Designing an antibody Fv against a bacterial Gcp-like domain

How do you grip a surface crowded with lysines? Their long, flexible side chains end in positive charges that are comfortable in water, and here they mingle with acids and a few nonpolar groups. A binder has to repay the cost of displacing that water. Our target is a bacterial Gcp-like domain-containing protein, possibly just one domain of it. Every structure and outcome here is a model's prediction, plausible but unmeasured.

Target: MKKEKITLQLKDNKKVIGSSLWNDENNLSEKLLPEIDKLIRKNKINKENIKLTVKTDIPAGYTTTRIAKSVANAWNYANK

Starting Fv: VH: QVQLKESGPGLVAPSQSLSITCTVSGFSLTDYSVNWIRQPPGKGLEWLGMISAGGYPGYNSALKSRLSITKDNSKSQVFLKMNSLQTDDTARYYCARRVLSEPPIDAFDYWGQGTLVTVSA VL: DIQMTQTTSSLSASLGDRVTISCRASHDIDGDLNWYQQKPDGTLKLLIYYTDNLQSGVPSRFSGSGSGTDYSLTISNLEQEDVATYFCQQYEDYPFTFGGGTKLEIK

The predicted pose of the binder on its target:
């Protein structure tokens, strides 16, 4: 059973204003975008100066880590 | 009460392998990653690598070819193995727990006391 | 790799002083920076996480600040127990890296 955590952090001017955390169950591609959307809606934020970051205790070099970071980067680019 | 304690050989000859055991209590290895950090005498800290809660190892690329990190969840033990030791591998070796949680913290919140390993002929 | 630099390796100050320890990252680390205290016996503890949040049990005379590439730890009203080496650490990206440390002594 996997116990690795994936967390999303929503930052406003470098301050974390919201976060989400779940266990990786080999469903990252199905969970990541809905969790981002939920985090955004929950915090009812203006997109100006907002940054999304992903942290995980899965090491570098694993597919899950690469996908999570890439999606966050793409979201930040699209919402700047 | 969260505790980590390193146990190692003390003195090792060059070209030999190092094995260090980190024994943990007060938390489950299935819930937290454990990270290895070393400090040469009089110098700074170097992150060596980790093993995730699910058992996935990750290594500092500078040392990857010589490192192996494994664990036994049922014994609450994490193992560091380093091959081909040289005198500049002399250091105090620490294991540390990484917390990644709500509220959002991402840090080494508990450290072992460290164990000194001297590499000398 | 992100390199962390603490240009001051040693500081000497008096009881009651305010000191500031600087830490610079080679890349923007977006506030993903922790501070650790290493006592003379080698024991380490977390002081500050995410730039400026005090870990539980840490005296309020410790504070952190900074953004981007430039960060600092401030210790107000120095006490004898603050004799230690202080390390910054980034967790923006693997490998995790530490500053070289700043050793604080009381004269």
């Amino acid at each position: 059973m996997k116990k690795e955590k994936i967390t999303l952090q929503l930052k406003d001017n470098k301050k974390v204003i919201g976060s989400s955390l779940w266990n990786d169950e080999n469903n990252l591609s199905e969970k990541l975008l809905p969790e981002i959307d939920k985090l955004i809606r929950k915090n009812k934020i203006n997109k100006e100066n907002i940054k999304l970051t992903v942290k995980t205790d899965i090491p570098a070099g694993y597919t899950t880590t690469r996908i999570a970071k890439s999606v966050a980067n793409a979201w930040n680019y699209a919402n700047k | 009460q969260v505790q980590l304690k390193e146990s190692g050989p003390g003195l090792v000859a060059p070209s030999q392998s190092l094995s260090i055991t980190c024994t943990v209590s007060g938390f489950s290895l299935t819930d937290y990653s454990v990270n290895w950090i070393r400090q040469p005498p009089g110098k700074g800290l170097e992150w060596l690598g980790m093993i995730s809660a699910g058992g996935y190892p990750g290594y500092n690329s500078a040392l990857k070819s010589r490192l192996s990190i494994t664990k036994d969840n049922s014994k609450s033990q994490v193992f560091l193995k380093m091959n081909s030791l040289q005198t500049d591998d002399t250091a105090r070796y620490y294991c540390a727990r990484r917390v990644l949680s709500e509220p959002p913290i991402d840090a080494f919140d508990y450290w072992g006391q460290g164990t000194l390993v001297t590499v000398s002929a | 790799d992100i390199q962390m630099t603490q240009t001051t390796s040693s500081l000497s100050a008096s009881l009651g002083d305010r000191v500031t320890i600087s830490c610079r990252a080679s890349h923007d680390i977006d506030g993903d920076l922790n501070w650790y205290q290493q006592k003379p016996d080698g024991t380490l503890k977390l002081l500050i996480y995410y730039t400026d949040n005090l870990q539980s049990g840490v005296p309020s005379r410790f504070s952190g600040s900074g953004s981007g590439t430039d960060y600092s730890l401030t210790i107000s009203n120095l006490e004898q127990e603050d004799v230690a080496t202080y390390f910054c650490q980034q967790y923006e990206d693997y490998p995790f890296t530490f500053g070289g440390g700043t050793k604080l002594e009381i004269k």

Antibody residues are labelled VH or VL and numbered sequentially along each chain; unlabelled residues are the target's. Each round modifies the reference, the best design so far, and is compared with it.

1. We begin with VH Pro103Thr, in CDR-H3, where the proline makes no lasting target contact. Computed binding is essentially unchanged. The threonine finds no partner either, which probably explains the tolerance. The starting design remains the reference.

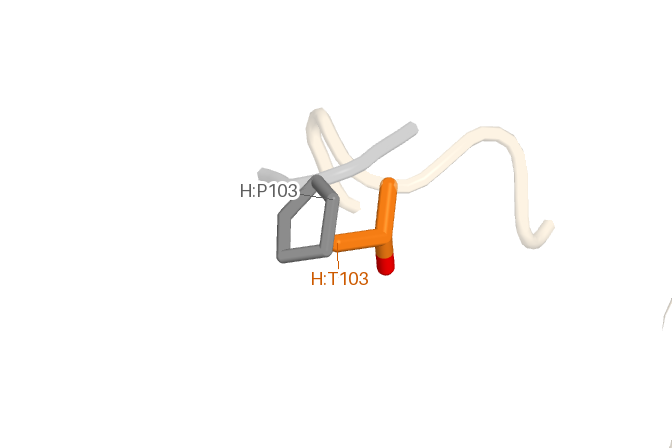
VH Pro103Thr, with no target residue near enough to draw; close-ups show old side chains in gray, new ones in orange and target residues in blue. Throughout, dashed lines are the polar contacts of just the one model drawn; the discussion ignores those that don't recur across predictions.

2. Next comes VH Ser52Gly/Gly54Ser/Asp106Gly. In CDR-H2, VH Ser52 and the VH Gly54 backbone hydrogen-bond to Glu4, while VH Asp106 grazes Lys55. Predicted affinity falls sharply. The model cannot place this variant reliably, so disruption around Glu4 is only a guess.

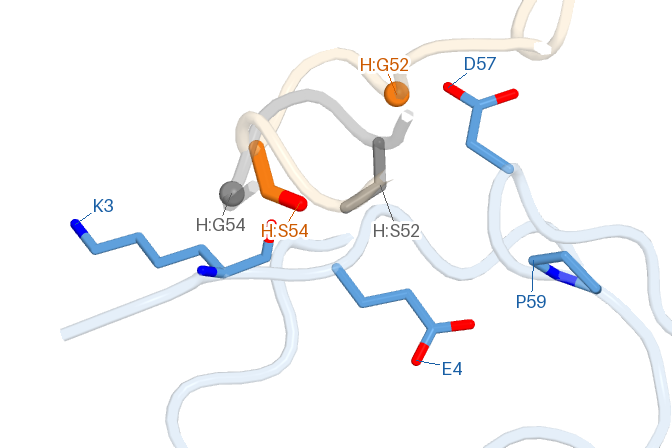
VH Ser52Gly/Gly54Ser with Lys3, Glu4, Asp57 and Pro59.

3. Now take VH Gly54Lys/Ser101Ile with VL Tyr50Lys. The glycine bonds to Glu4, the serine brushes Leu21, and the tyrosine lies against Lys11, Lys14 and Val16. Computed binding drops steeply, with no trustworthy pose. A lysine among lysines may be repelled, or VH position 54 may need glycine's small size; we cannot separate these possibilities.

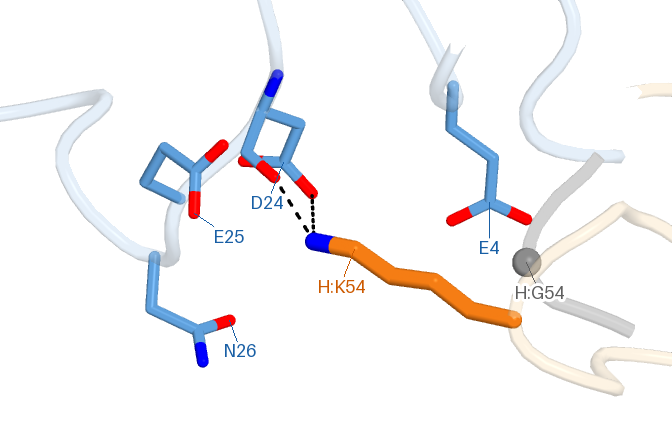
VH Gly54Lys with Glu4, Asp24, Glu25 and Asn26.

4. We try VH Pro104Leu/Asp106His with VL Glu92Arg. The proline rests on Gln9 and Val16, the aspartate skims Lys55, and the glutamate forms a salt bridge with that lysine. This is expected to be a much weaker binder. Its placement is uncertain, but removing two acids near Lys55 and adding a positive charge is a plausible cause.

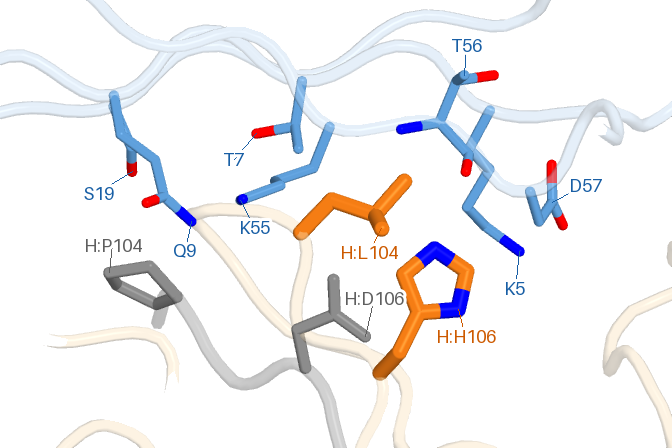
VH Pro104Leu/Asp106His, laid onto the earlier pose, with Gln9, Ser19 and Lys55.

5. Consider VH Tyr56Arg/Pro103Thr with VL Gly31Asp. The tyrosine touches Lys2, Glu4, Pro59 and Tyr62; the other two have no stable contacts. Predicted affinity rises, and all three replacements enter the reference. The arginine bridges Glu4 and Asp24 and lies along Ile58, Pro59 and Tyr62, despite nearby Lys2. The aspartate reaches Lys14, while VL Tyr94 loses its hydrogen bonds. Better charge matching seems likely, though neither new charge is tested alone.

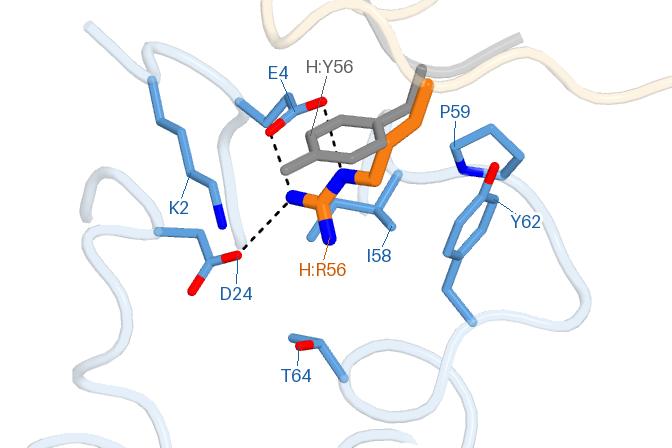
VH Tyr56Arg with Lys2, Glu4, Asp24, Ile58, Pro59 and Tyr62.

6. VL Tyr94Glu changes a CDR-L3 residue that now only leans on Ala60. Computed binding goes up, and we carry it forward. The glutamate keeps that contact and hydrogen-bonds to the Ala60 backbone. A carboxylate is a good acceptor for a backbone NH, which may outweigh some packing lost in CDR-H3.

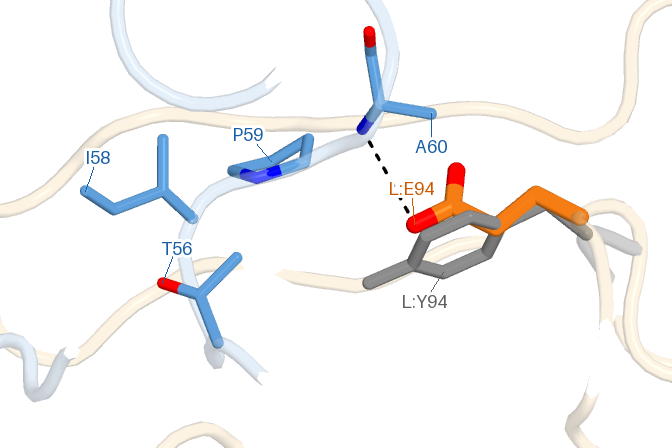
VL Tyr94Glu with Thr56, Ile58, Pro59 and Ala60.

7. With VH Ser101Asn we alter a residue on the fringe of Gln9 and Leu21. Predicted affinity holds about level, so the reference stands. The asparagine is equally peripheral, and neighbouring VH Glu102 loses its hydrogen bond to Ser19 at no evident cost.

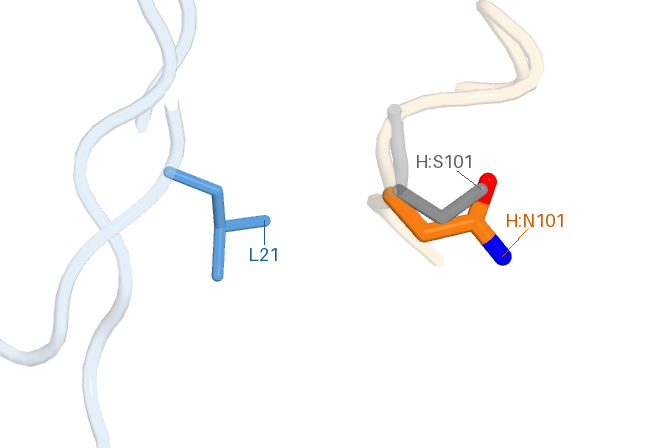
VH Ser101Asn with Leu21.

8. Next is VH Asp31Ser/Leu100Arg. The aspartate, in CDR-H1, pairs with Lys3, and the leucine covers Lys55, Thr56 and Asp57. We get what is expected to be a weaker binder. The salt bridge and leucine packing disappear, and the arginine sits near Lys2. Either lost contacts or repulsion could be responsible.

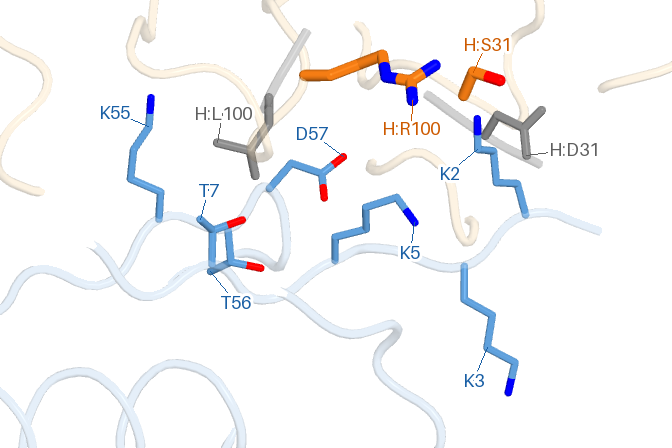
VH Asp31Ser/Leu100Arg with Lys2, Lys3, Lys55, Thr56 and Asp57.

9. In VH Ala53Ser/Arg56Tyr, the alanine starts against Glu4, and the arginine bridges Glu4 and Asp24. Computed binding goes down. The serine adds hydrogen bonds to Asp57, but the tyrosine offers only packing, and VH Asp31 lets go of Lys3. Lost salt bridges are the likeliest explanation.

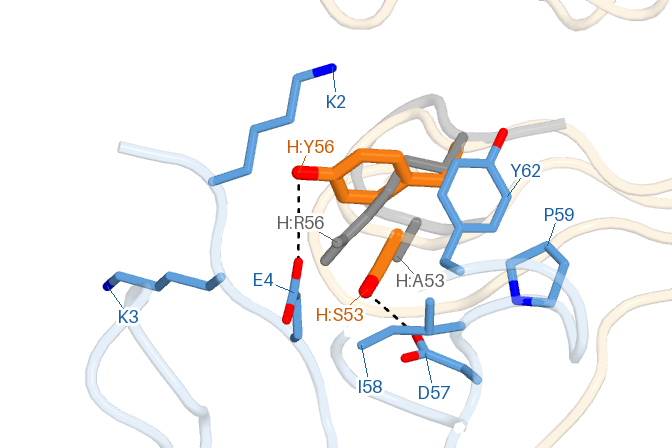
VH Ala53Ser/Arg56Tyr with Glu4, Asp57, Pro59 and Tyr62.

10. We turn to VH Glu102Asn with VL Asp30Met/Tyr50Arg. The glutamate touches Ser19 and Leu21, the aspartate pairs with Lys11 and Lys51, and the tyrosine contacts Lys11, Lys14 and Val16. Predicted affinity falls. The asparagine stays against Ser19 and Leu21, but methionine cannot form salt bridges, and the arginine approaches Lys11. The lysine cluster probably disfavors this shift toward positive charge.

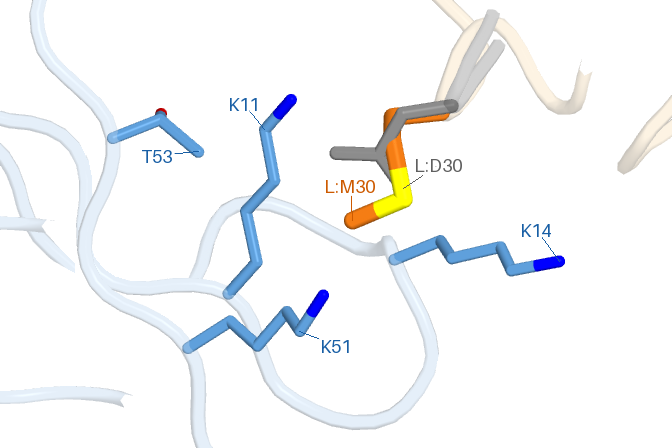
VL Asp30Met with Lys11, Lys14, Lys51 and Thr53.

11. Now comes VH Ala53Ser/Leu100Tyr, where the alanine touches Glu4 and the leucine spans Lys55 through Asp57. The result is expected to be a stronger binder and becomes the reference. Both new residues hydrogen-bond to Asp57. The tyrosine preserves the leucine's packing, extends it to Lys5, and bonds to the Lys5 and Asp57 backbones. This network apparently outweighs lost salt bridges to Lys3 and Lys55. The serine also appeared in round 9, so I suspect the tyrosine, but neither is isolated.

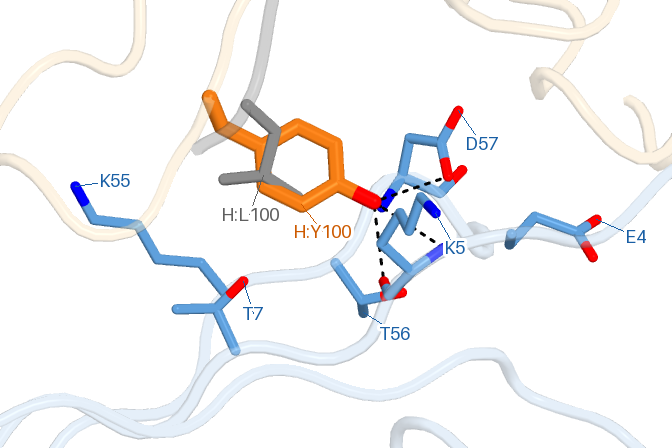
VH Leu100Tyr with Lys5, Lys55, Thr56 and Asp57.

12. VH Met50Asn replaces a side chain resting on Asp57 and Pro59. Computed binding hardly moves, and we keep the methionine. The asparagine only brushes Pro59, suggesting that this packing is dispensable or offset by an extra backbone bond from VH Tyr100 to Lys5.

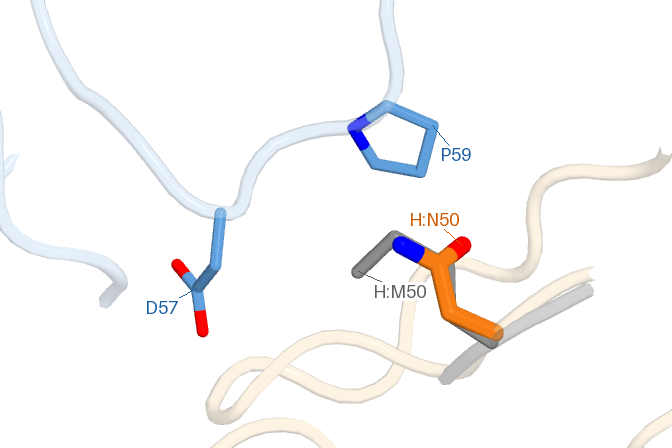
VH Met50Asn with Asp57 and Pro59.

13. Take VH Arg56Tyr/Pro57Ile. The arginine pairs with Glu4 and Asp24, and the proline's backbone bonds to Tyr62. Predicted affinity plunges. The isoleucine preserves that backbone bond, but both salt bridges vanish and VH Ser53 leaves Asp57 for Glu4. Losing proline's rigidity may compound the loss of charge.

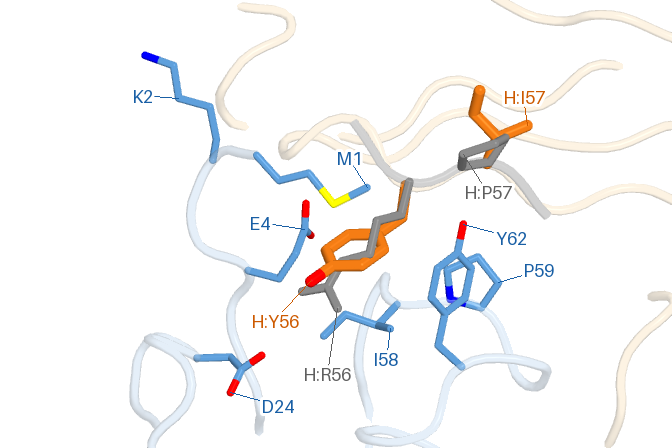
VH Arg56Tyr/Pro57Ile with Glu4, Asp24, Pro59 and Tyr62.

14. In VH Arg56Tyr/Ser101Glu, the arginine starts with the same two acidic partners, and the serine has a backbone bond to Gln9. Computed binding goes far down. The tyrosine packs without salt bridges, the glutamate scarcely reaches Thr7 and Gln9, and VH Arg98 releases Thr56. Three setbacks sharing this tyrosine point to the arginine's importance, although each includes another replacement.

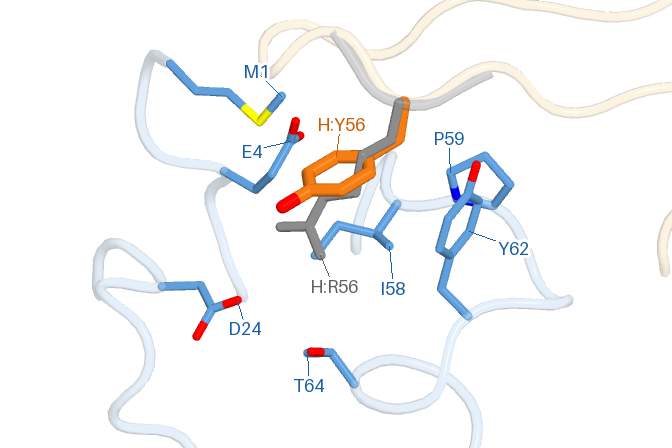
VH Arg56Tyr with Glu4, Asp24, Pro59 and Tyr62.

15. We move to VH Leu29Val/Arg98Val. The leucine has no persistent target contact; the arginine, in CDR-H3, hydrogen-bonds to the Thr56 backbone. A weaker binder is expected. Neither valine engages the target, and VH Tyr100 loses some contacts. New salt bridges to Lys55 apparently fail to compensate.

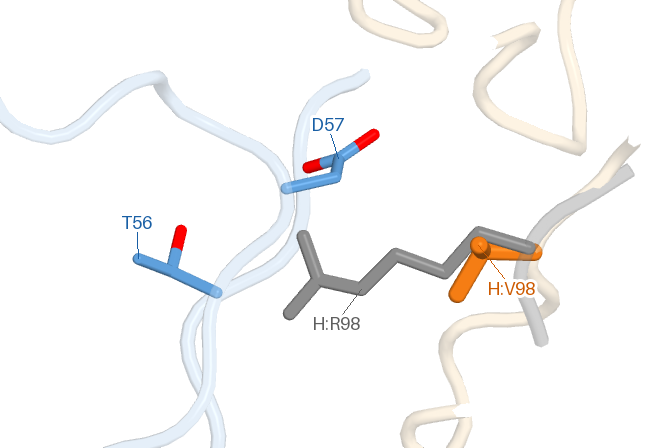
VH Arg98Val with Thr56 and Asp57.

16. VH Arg98Asn changes only that partner of the Thr56 backbone. Predicted affinity declines. The asparagine makes no lasting contact, and VH Ser33, Met50 and Ser52 come away from Asp57. Since both valine and asparagine fall short here, arginine's reach probably matters, perhaps along with its charge.

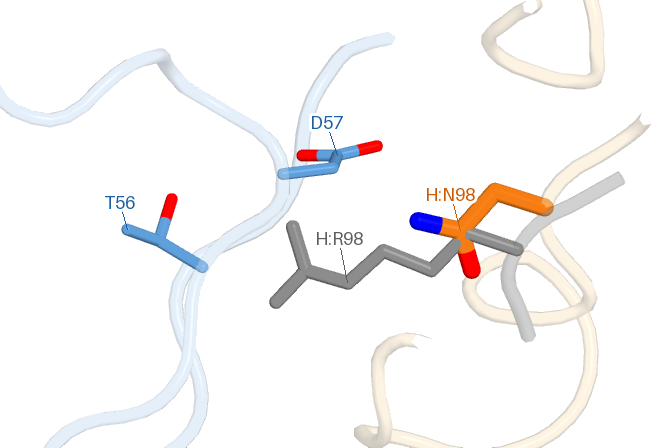
VH Arg98Asn with Thr56 and Asp57.

The best design is therefore that of round 11, carrying VH Ala53Ser/Tyr56Arg/Leu100Tyr/Pro103Thr and VL Gly31Asp/Tyr94Glu. It is expected to be a far stronger binder than the start, with a confidently modelled interface.

Final Fv: VH: QVQLKESGPGLVAPSQSLSITCTVSGFSLTDYSVNWIRQPPGKGLEWLGMISSGGRPGYNSALKSRLSITKDNSKSQVFLKMNSLQTDDTARYYCARRVYSETPIDAFDYWGQGTLVTVSA VL: DIQMTQTTSSLSASLGDRVTISCRASHDIDDDLNWYQQKPDGTLKLLIYYTDNLQSGVPSRFSGSGSGTDYSLTISNLEQEDVATYFCQQYEDEPFTFGGGTKLEIK

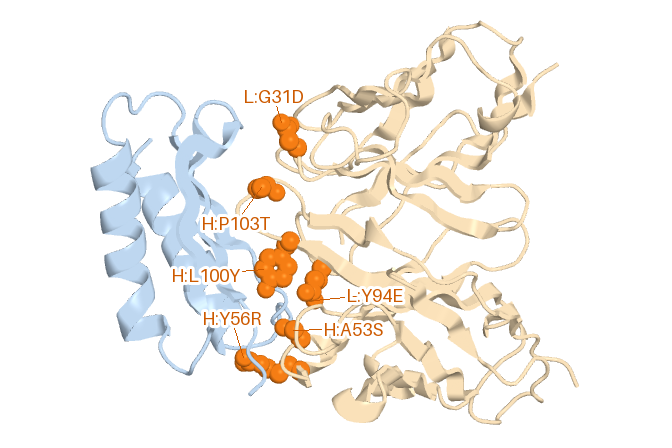
The whole final complex, with the target pale blue, the binder pale orange and side chains that differ from the start as orange spheres.

So what does this target want? The predictions favor charge matched patch by patch. On the acidic side, that means arginine at VH 56 for Glu4 and Asp24, with VH Ser52 and Gly54 also holding Glu4. Around Thr56 and Asp57, they favor hydrogen-bond donors: a long arginine at VH 98, and tyrosine at VH 100 together with serine at VH 53. From VL, they favor aspartates at 30 and 31 facing Lys51 and Lys14, tyrosine at 50 beside Lys11, and glutamate at 94 for the Ala60 backbone. VH 50, 101 and 103 each tolerate the small polar replacement tried alone. The predictions argue against shortening VH Arg98 and, less certainly because replacements came in groups, against returning VH 56 to tyrosine, enlarging VH Gly54, or putting positive charges beside the target's lysines.